# An antibody Fv against a toxin from the PVC group

The starting design was an antibody Fv modelled with its heavy-chain CDR3 lying along the N-terminal strand of a toxin from the PVC group.

Target sequence: MNLVLSPAAISDLQAISQHTLQTWGEEQETRYLDAIWQTLEKVRTHPEAFRSRTDLHHGCRSVRSGRHVIFYITTGTSVEVIRILHAAMDFSSHLTPD

Starting design: VH: QVQLVQSGAEVKKPGSSVKVSCKASGGSVSELLISWVRQAPGQGLEWMGWILSAFGLLNYAQKFQGRVIITADESSNTAYMELNSLKSEDTAVYYCAKYPITIGSDGFIEFSFRIDIWGQGTMVTVSS VL: DIVLTQTPLSLPVSLGDQASISCRSSQSASDSSGGRTLHWYLQKPGQSPKLLIYKVSNRASGVPDRFSGSGSGTDFTLKISRVEAEDLGVYFCSQTNSLLKSTFGAGTKLELK

Computed backbone of the complex, before any changes:
Amino acid sequence: MNLVLSPAAISDLQAISQHTLQTWGEEQETRYLDAIWQTLEKVRTHPEAFRSRTDLHHGCRSVRSGRHVIFYITTGTSVEVIRILHAAMDFSSHLTPD
Amino acid sequence: QVQLVQSGAEVKKPGSSVKVSCKASGGSVSELLISWVRQAPGQGLEWMGWILSAFGLLNYAQKFQGRVIITADESSNTAYMELNSLKSEDTAVYYCAKYPITIGSDGFIEFSFRIDIWGQGTMVTVSS
Amino acid sequence: DIVLTQTPLSLPVSLGDQASISCRSSQSASDSSGGRTLHWYLQKPGQSPKLLIYKVSNRASGVPDRFSGSGSGTDFTLKISRVEAEDLGVYFCSQTNSLLKSTFGAGTKLELK
């Protein structure tokens, strides 16, 4: 399937990158983001494999990568990443469309 | 259509640095997903990293981590790849290339997993 | 990391011959939707690579129908039904992963006998 990132998910990635770089340095930032991108590949290749979260958003599924949770939906030909949120966040308050 | 034009050939000494330029036309460099790939003489292609600077997205191949710096300058519409601490095995043709992406009016980005346009290549020779 | 193994590395032909080039991936190139991430490039002498086939079997714009791609799982094939002089050069298979990292085979040189 195609991979699509929402504007909010792009902002989430930018924030994760900046925080990890400032806190842990370049090597750890690269490894952490690589793990997120590897998880996105699993989602893209097996989009029905992960937990349903229709309690949060219509058609939503989630998967954990490290300290973050990736939220996505599937459309006919694409996986659309909605958000990438820290596991400690209140997910319902952050899954509102822009 | 998008075209990528690279800087000319360079001869460098071991331990020095090289900075190869890749000027874009037919699109803004900041909104292009620019990849860097090299080809040593008589060998295959080796991916080095990519940048999508409008969105602050960047990735380096682990082999080059710490030696490679990939940037883009919107004012000159040019991407750059800088390789530091050069060794003789860094002698290669260096290509900039792009992945197709679609940026929707709503800001969503759809990624394609193939290179569609290549620059002409820049020969970098590292010798003493 | 994905490793792509091409065979043969050199393929001498006469014009008009059928040619067949194999690419084996260390990891599956298929996804759950039946999509494929394996691509083929042609590099003519003195030129940069050019996209030939994408997603296993789709011809890029302007590519003649004598080129066809097939395969699944880890094994993929590029075929040329009748080799023409303009087809000579080095053929690379490629696979791009979730890090947008492009991995390339070592290449197959298609050359005249």

Residues marked HC (heavy chain) or LC (light chain) belong to the antibody, and unmarked ones to the target. Numbering is sequential along each chain. All structures and binding effects were computed, not measured.

HC I109 and HC F111 paired backbone to backbone with L5 and L3. On the neighboring helices, HC F55 rested on I10, while HC W50 and LC L99 met W37. HC F113 and LC D31 both contacted R44.

## HC CDR2, HC CDR3 and LC CDR1

The first round tried HC F55->Y, and the predicted interaction kept the strength of the parent sequence, meaning the best design so far. Both rings packed on I10, and the backbone hydrogen bond to Q14 remained. The hydroxyl apparently added nothing, and the replacement was not kept.

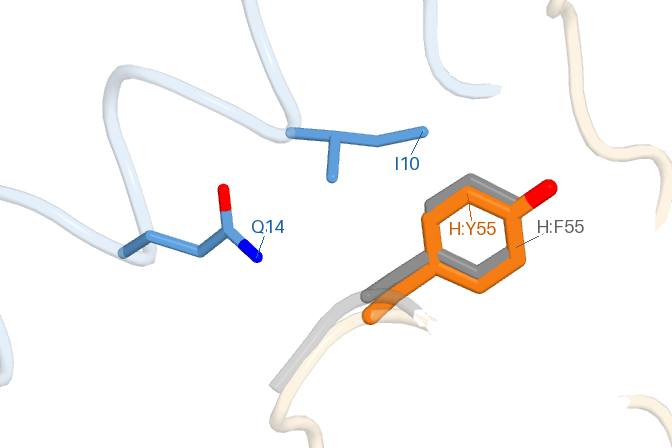
HC F55->Y beside I10 and Q14, with the old side chain gray, the new one orange and target residues blue. These views use one predicted model apiece and draw its polar contacts as dashes; a bond that most other predictions lack is treated as absent in the text.

Relative to the parent sequence, HC S112->Y with LC S30->D seemed to favor complex formation in the model. Neither serine had held a steady contact. The tyrosine now grazed N2 and HC F111 gained packing on L3, while the aspartate found no lasting partner. A snugger fit along the strand is plausible, but neither replacement was isolated. Both were carried forward.

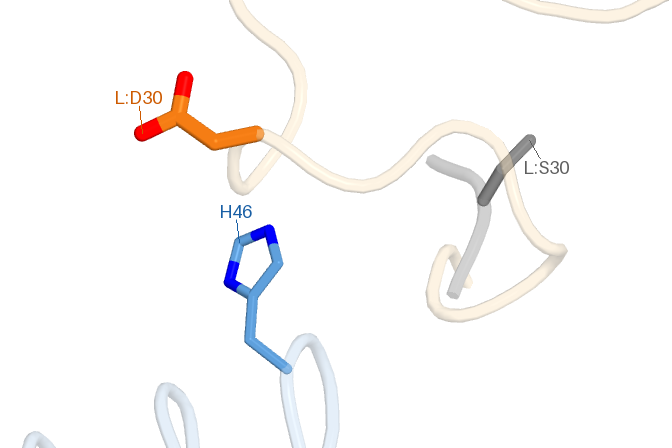
LC S30->D near H46, with the old binder laid onto the new pose.

With LC G34->M, predicted affinity sank far below that of the parent sequence. The CDR1 glycine had no steady target contact, and the variant could not be placed reliably, so contacts offered no explanation. The loop may have needed glycine's backbone freedom.

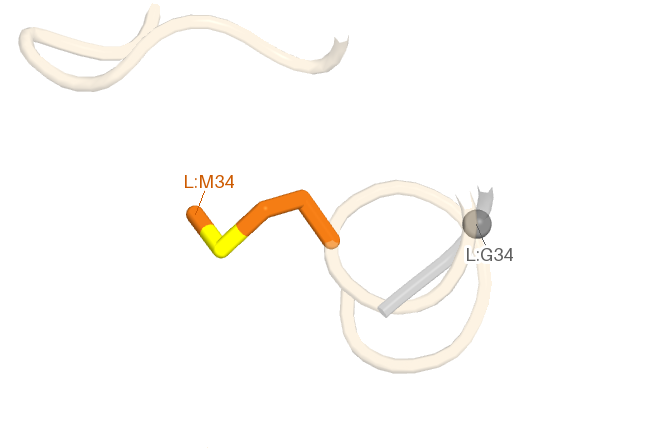
LC G34->M laid onto the earlier design's pose, with no target residue close enough to draw.

The modelled interaction of the HC E110->Y variant lost a great deal of strength. The CDR3 glutamate had hydrogen-bonded to N2 and lain against N2 and V4. No trustworthy pose emerged for tyrosine, whose bulky ring probably could not reproduce that polar fit.

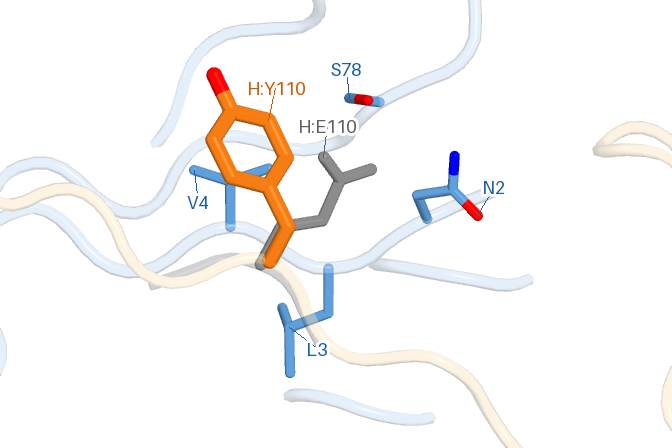
HC E110->Y with N2, L3, V4 and S78.

Together, HC F55->M and HC F113->Y were predicted to strongly disfavor complex formation. The phenylalanines had covered I10 on one side and L3 and R44 on the other, and the variant's placement was uncertain. Losing one ring or adding a hydroxyl to the other could have been responsible.

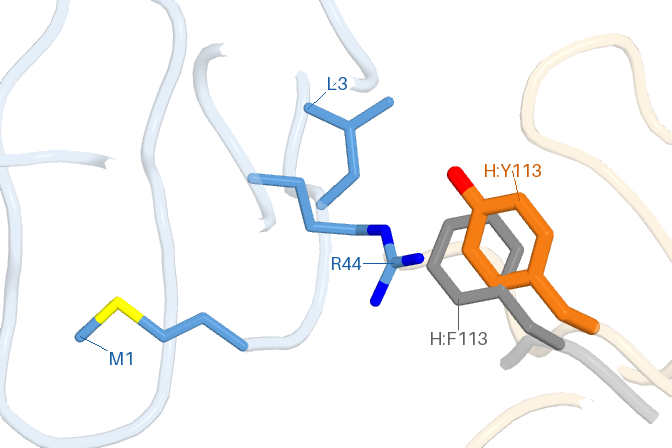
HC F113->Y with M1, L3 and R44.

For HC F55->Y plus LC D31->N, computed affinity fell below that of the parent sequence. The tyrosine preserved the I10 and Q14 contacts, but asparagine only brushed T45, where aspartate had packed. HC F111 also lost its packing on L3, and LC S98 a backbone hydrogen bond to E41. Since the tyrosine had been neutral earlier, removing a negative charge near R44 was the likelier cause.

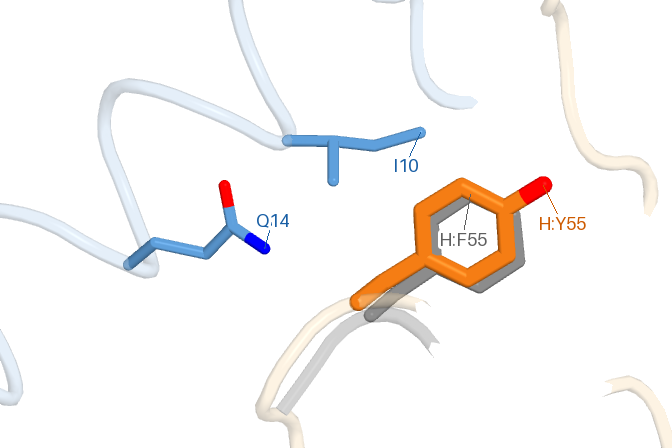
HC F55->Y with I10 and Q14.

## Around the W37 helix

The LC N97->I variant's predicted interaction was about as strong as that of the parent sequence. This CDR3 asparagine had lightly touched E41 and R44, whereas isoleucine reached only E41, and LC S98 lost a hydrogen bond to R44. A hydrophobic group seemed to offer little beside these charges, and asparagine stayed.

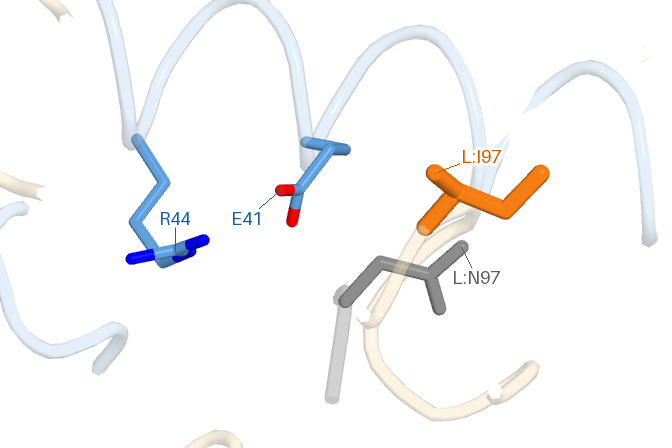
LC N97->I with E41 and R44.

In the model, HC N59->S appeared to disfavor complex formation. The CDR2 asparagine had skimmed D34 and W37, but the shorter serine reached only D34. Elsewhere, HC F111 traded packing on L3 for W37, LC S98 lost its backbone bond to E41, and LC S33 gained a hydrogen bond to M1. Shortening the side chain may have let the interface settle less favorably.

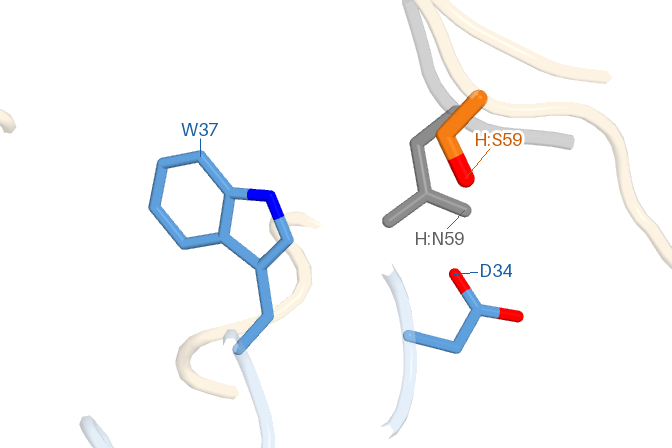
HC N59->S with D34 and W37.

Combining HC F111->L with LC G35->S gave a lower predicted affinity than the parent sequence. Leucine kept the backbone bond to L3 but packed on W37 instead of L3 and L5. At LC 35, a faint contact moved from M1 to R44. Poorer coverage of the strand's leucines could explain the loss, though the serine may have contributed.

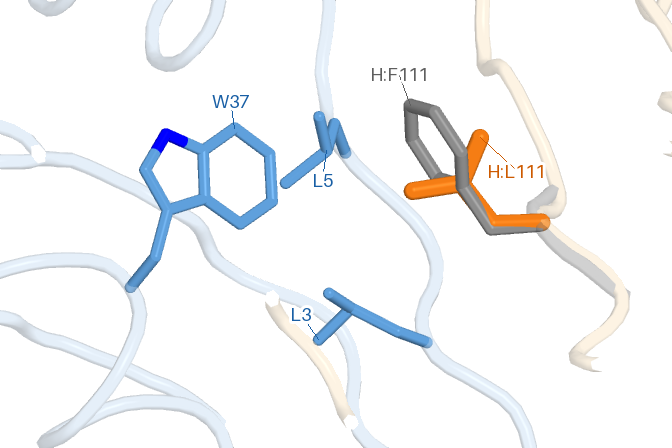
HC F111->L with L3, L5 and W37.

With LC T96->S, the computed interaction gained strength over the parent sequence. Removing a methyl from this CDR3 residue merely added a light touch on E41 to one on R44. Farther off, HC Y60 packed on T30 and HC Q65 hydrogen-bonded to it, while LC S98 lost a bond to R44. The local contacts did not explain the gain, which may have reflected a small shift in pose. The serine was kept.

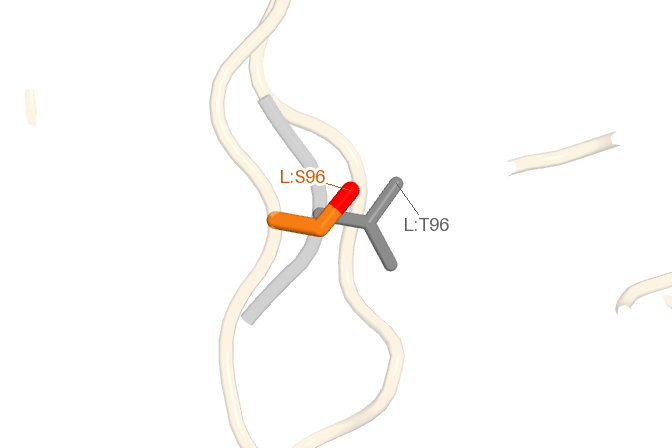
LC T96->S, with no target residue close enough to draw.

## R44 and the N-terminal strand

The pair HC Y112->W and HC F113->W seemed to disfavor the modelled complex. HC 112 still only grazed N2, while HC 113 held L3 but lost R44. LC G34 gained a backbone bond to R44, and LC D31 came off T45. The larger rings perhaps fitted this corner less well, although their effects could not be separated.

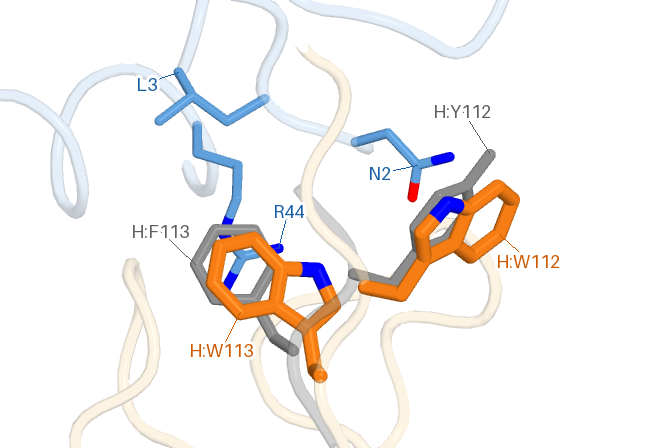
HC Y112->W and HC F113->W with N2, L3 and R44.

The LC T37->D variant's predicted affinity rose above that of the parent sequence. The CDR1 threonine had hardly reached R44, whereas aspartate formed a salt bridge with it. LC D31 gave up its own bridge to R44, and HC Y60 left T30, so the new carboxylate was presumably a better-placed partner for the arginine. It was carried forward.

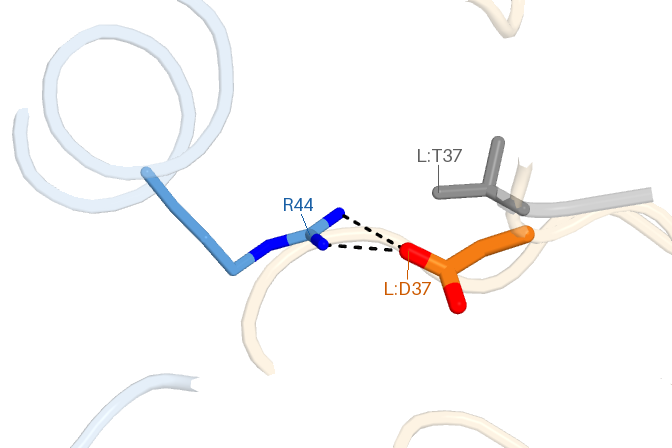
LC T37->D with R44.

The interaction computed for HC E110->P was far weaker than that of the parent sequence. Glutamate had by then been hydrogen-bonding to both N2 and S78, and the variant yielded no dependable pose. Like tyrosine, proline lacks the carboxylate, and its constrained backbone may also have disturbed the strand pairing on either side.

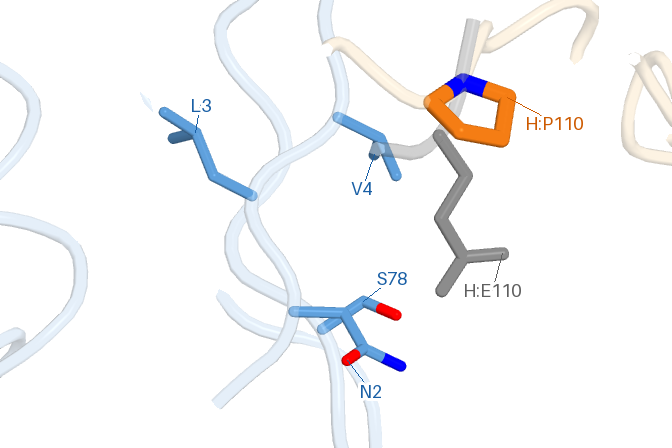
HC E110->P with N2, L3, V4 and S78.

Relative to the parent sequence, HC I109->V with LC L99->S was predicted to favor complex formation. Valine retained the backbone bond to L5 and the packing on I10. Serine exchanged leucine's packing on W37 for light contacts with D34, W37 and Q38, and HC N59 gained a hydrogen bond to D34. A small polar residue may have suited this partly polar helix face, but the credit could not be assigned. Both replacements were kept.

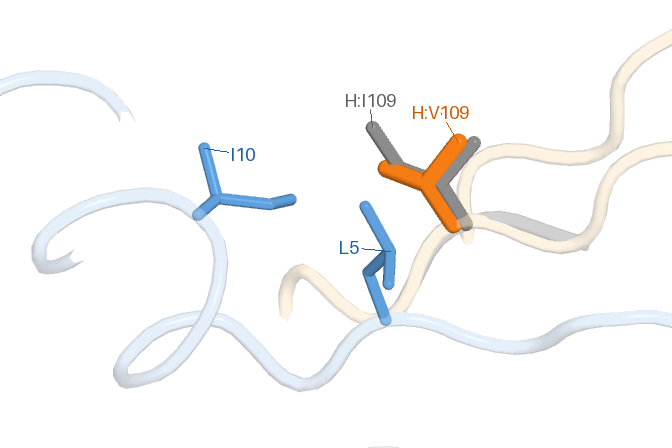
HC I109->V with L5 and I10.

## The HC CDR3 tip and the D34 edge

With HC S105->D, predicted affinity stayed level with the parent sequence. Neither residue engaged the target steadily, so the added charge probably faced solvent. It was not adopted.

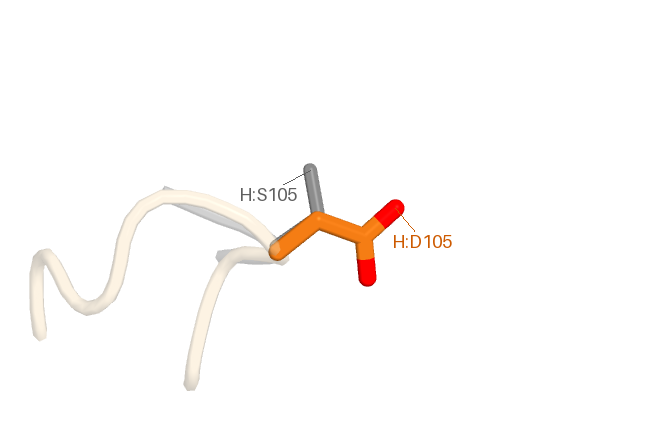
HC S105->D, with no target residue close enough to draw.

The variant carrying HC N59->D and HC D106->R roughly matched the parent sequence in modelled strength. The hydrogen bond to D34 gave way to two neighboring negative charges, HC 106 still just brushed P7, and LC K55 lost a hydrogen bond to N2. The contacts did not explain why this cost so little, though aspartate, unlike serine, preserved asparagine's size. Neither replacement was kept.

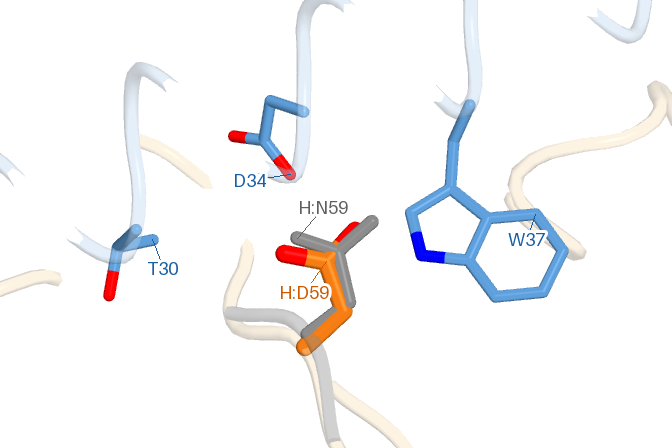
HC N59->D with T30, D34 and W37.

## The whole interface

The best design carried HC I109->V, HC S112->Y, LC S30->D, LC T37->D, LC T96->S and LC L99->S. It was predicted to bind far better than the start, with a confidently modelled interface.

Final design: VH: QVQLVQSGAEVKKPGSSVKVSCKASGGSVSELLISWVRQAPGQGLEWMGWILSAFGLLNYAQKFQGRVIITADESSNTAYMELNSLKSEDTAVYYCAKYPITIGSDGFVEFYFRIDIWGQGTMVTVSS VL: DIVLTQTPLSLPVSLGDQASISCRSSQSADDSSGGRDLHWYLQKPGQSPKLLIYKVSNRASGVPDRFSGSGSGTDFTLKISRVEAEDLGVYFCSQSNSSLKSTFGAGTKLELK

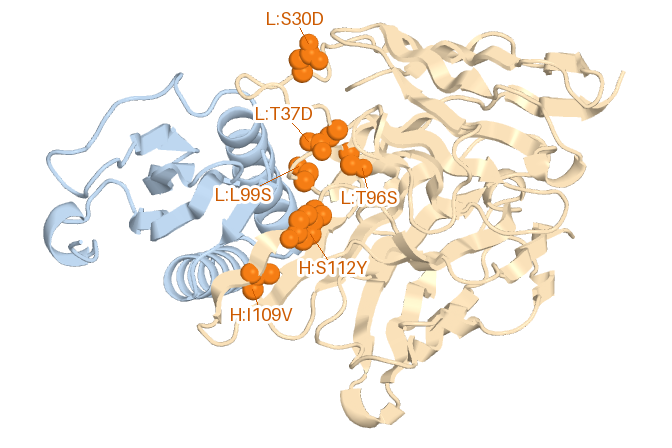
The final complex, with the target pale blue, the binder pale orange and side chains differing from the start as orange spheres.

The predictions favored an HC CDR3 paired with the target's N-terminal strand. That meant a branched aliphatic residue at HC 109 against I10, glutamate at HC 110 for N2 and S78, and phenylalanines at HC 111 and HC 113 over L5, L3 and R44. Around it, the best model placed HC F108 across V4 to P7, HC F55 on I10 (where tyrosine also served) and HC W50 on W37.

The charged helix face favored polar partners: aspartate at LC 37 for R44, aspartate at LC 31 near T45, serine at LC 98 for E41 and R44, and an asparagine-sized residue at HC 59 beside D34. Serine suited LC 96 and, as part of a pair, LC 99.

The clearest things to avoid were tyrosine or proline at HC 110 and methionine at LC 34. Serine at HC 59 was also disfavored, as were the combinations that neutralized LC D31 or altered HC F111 or HC F113.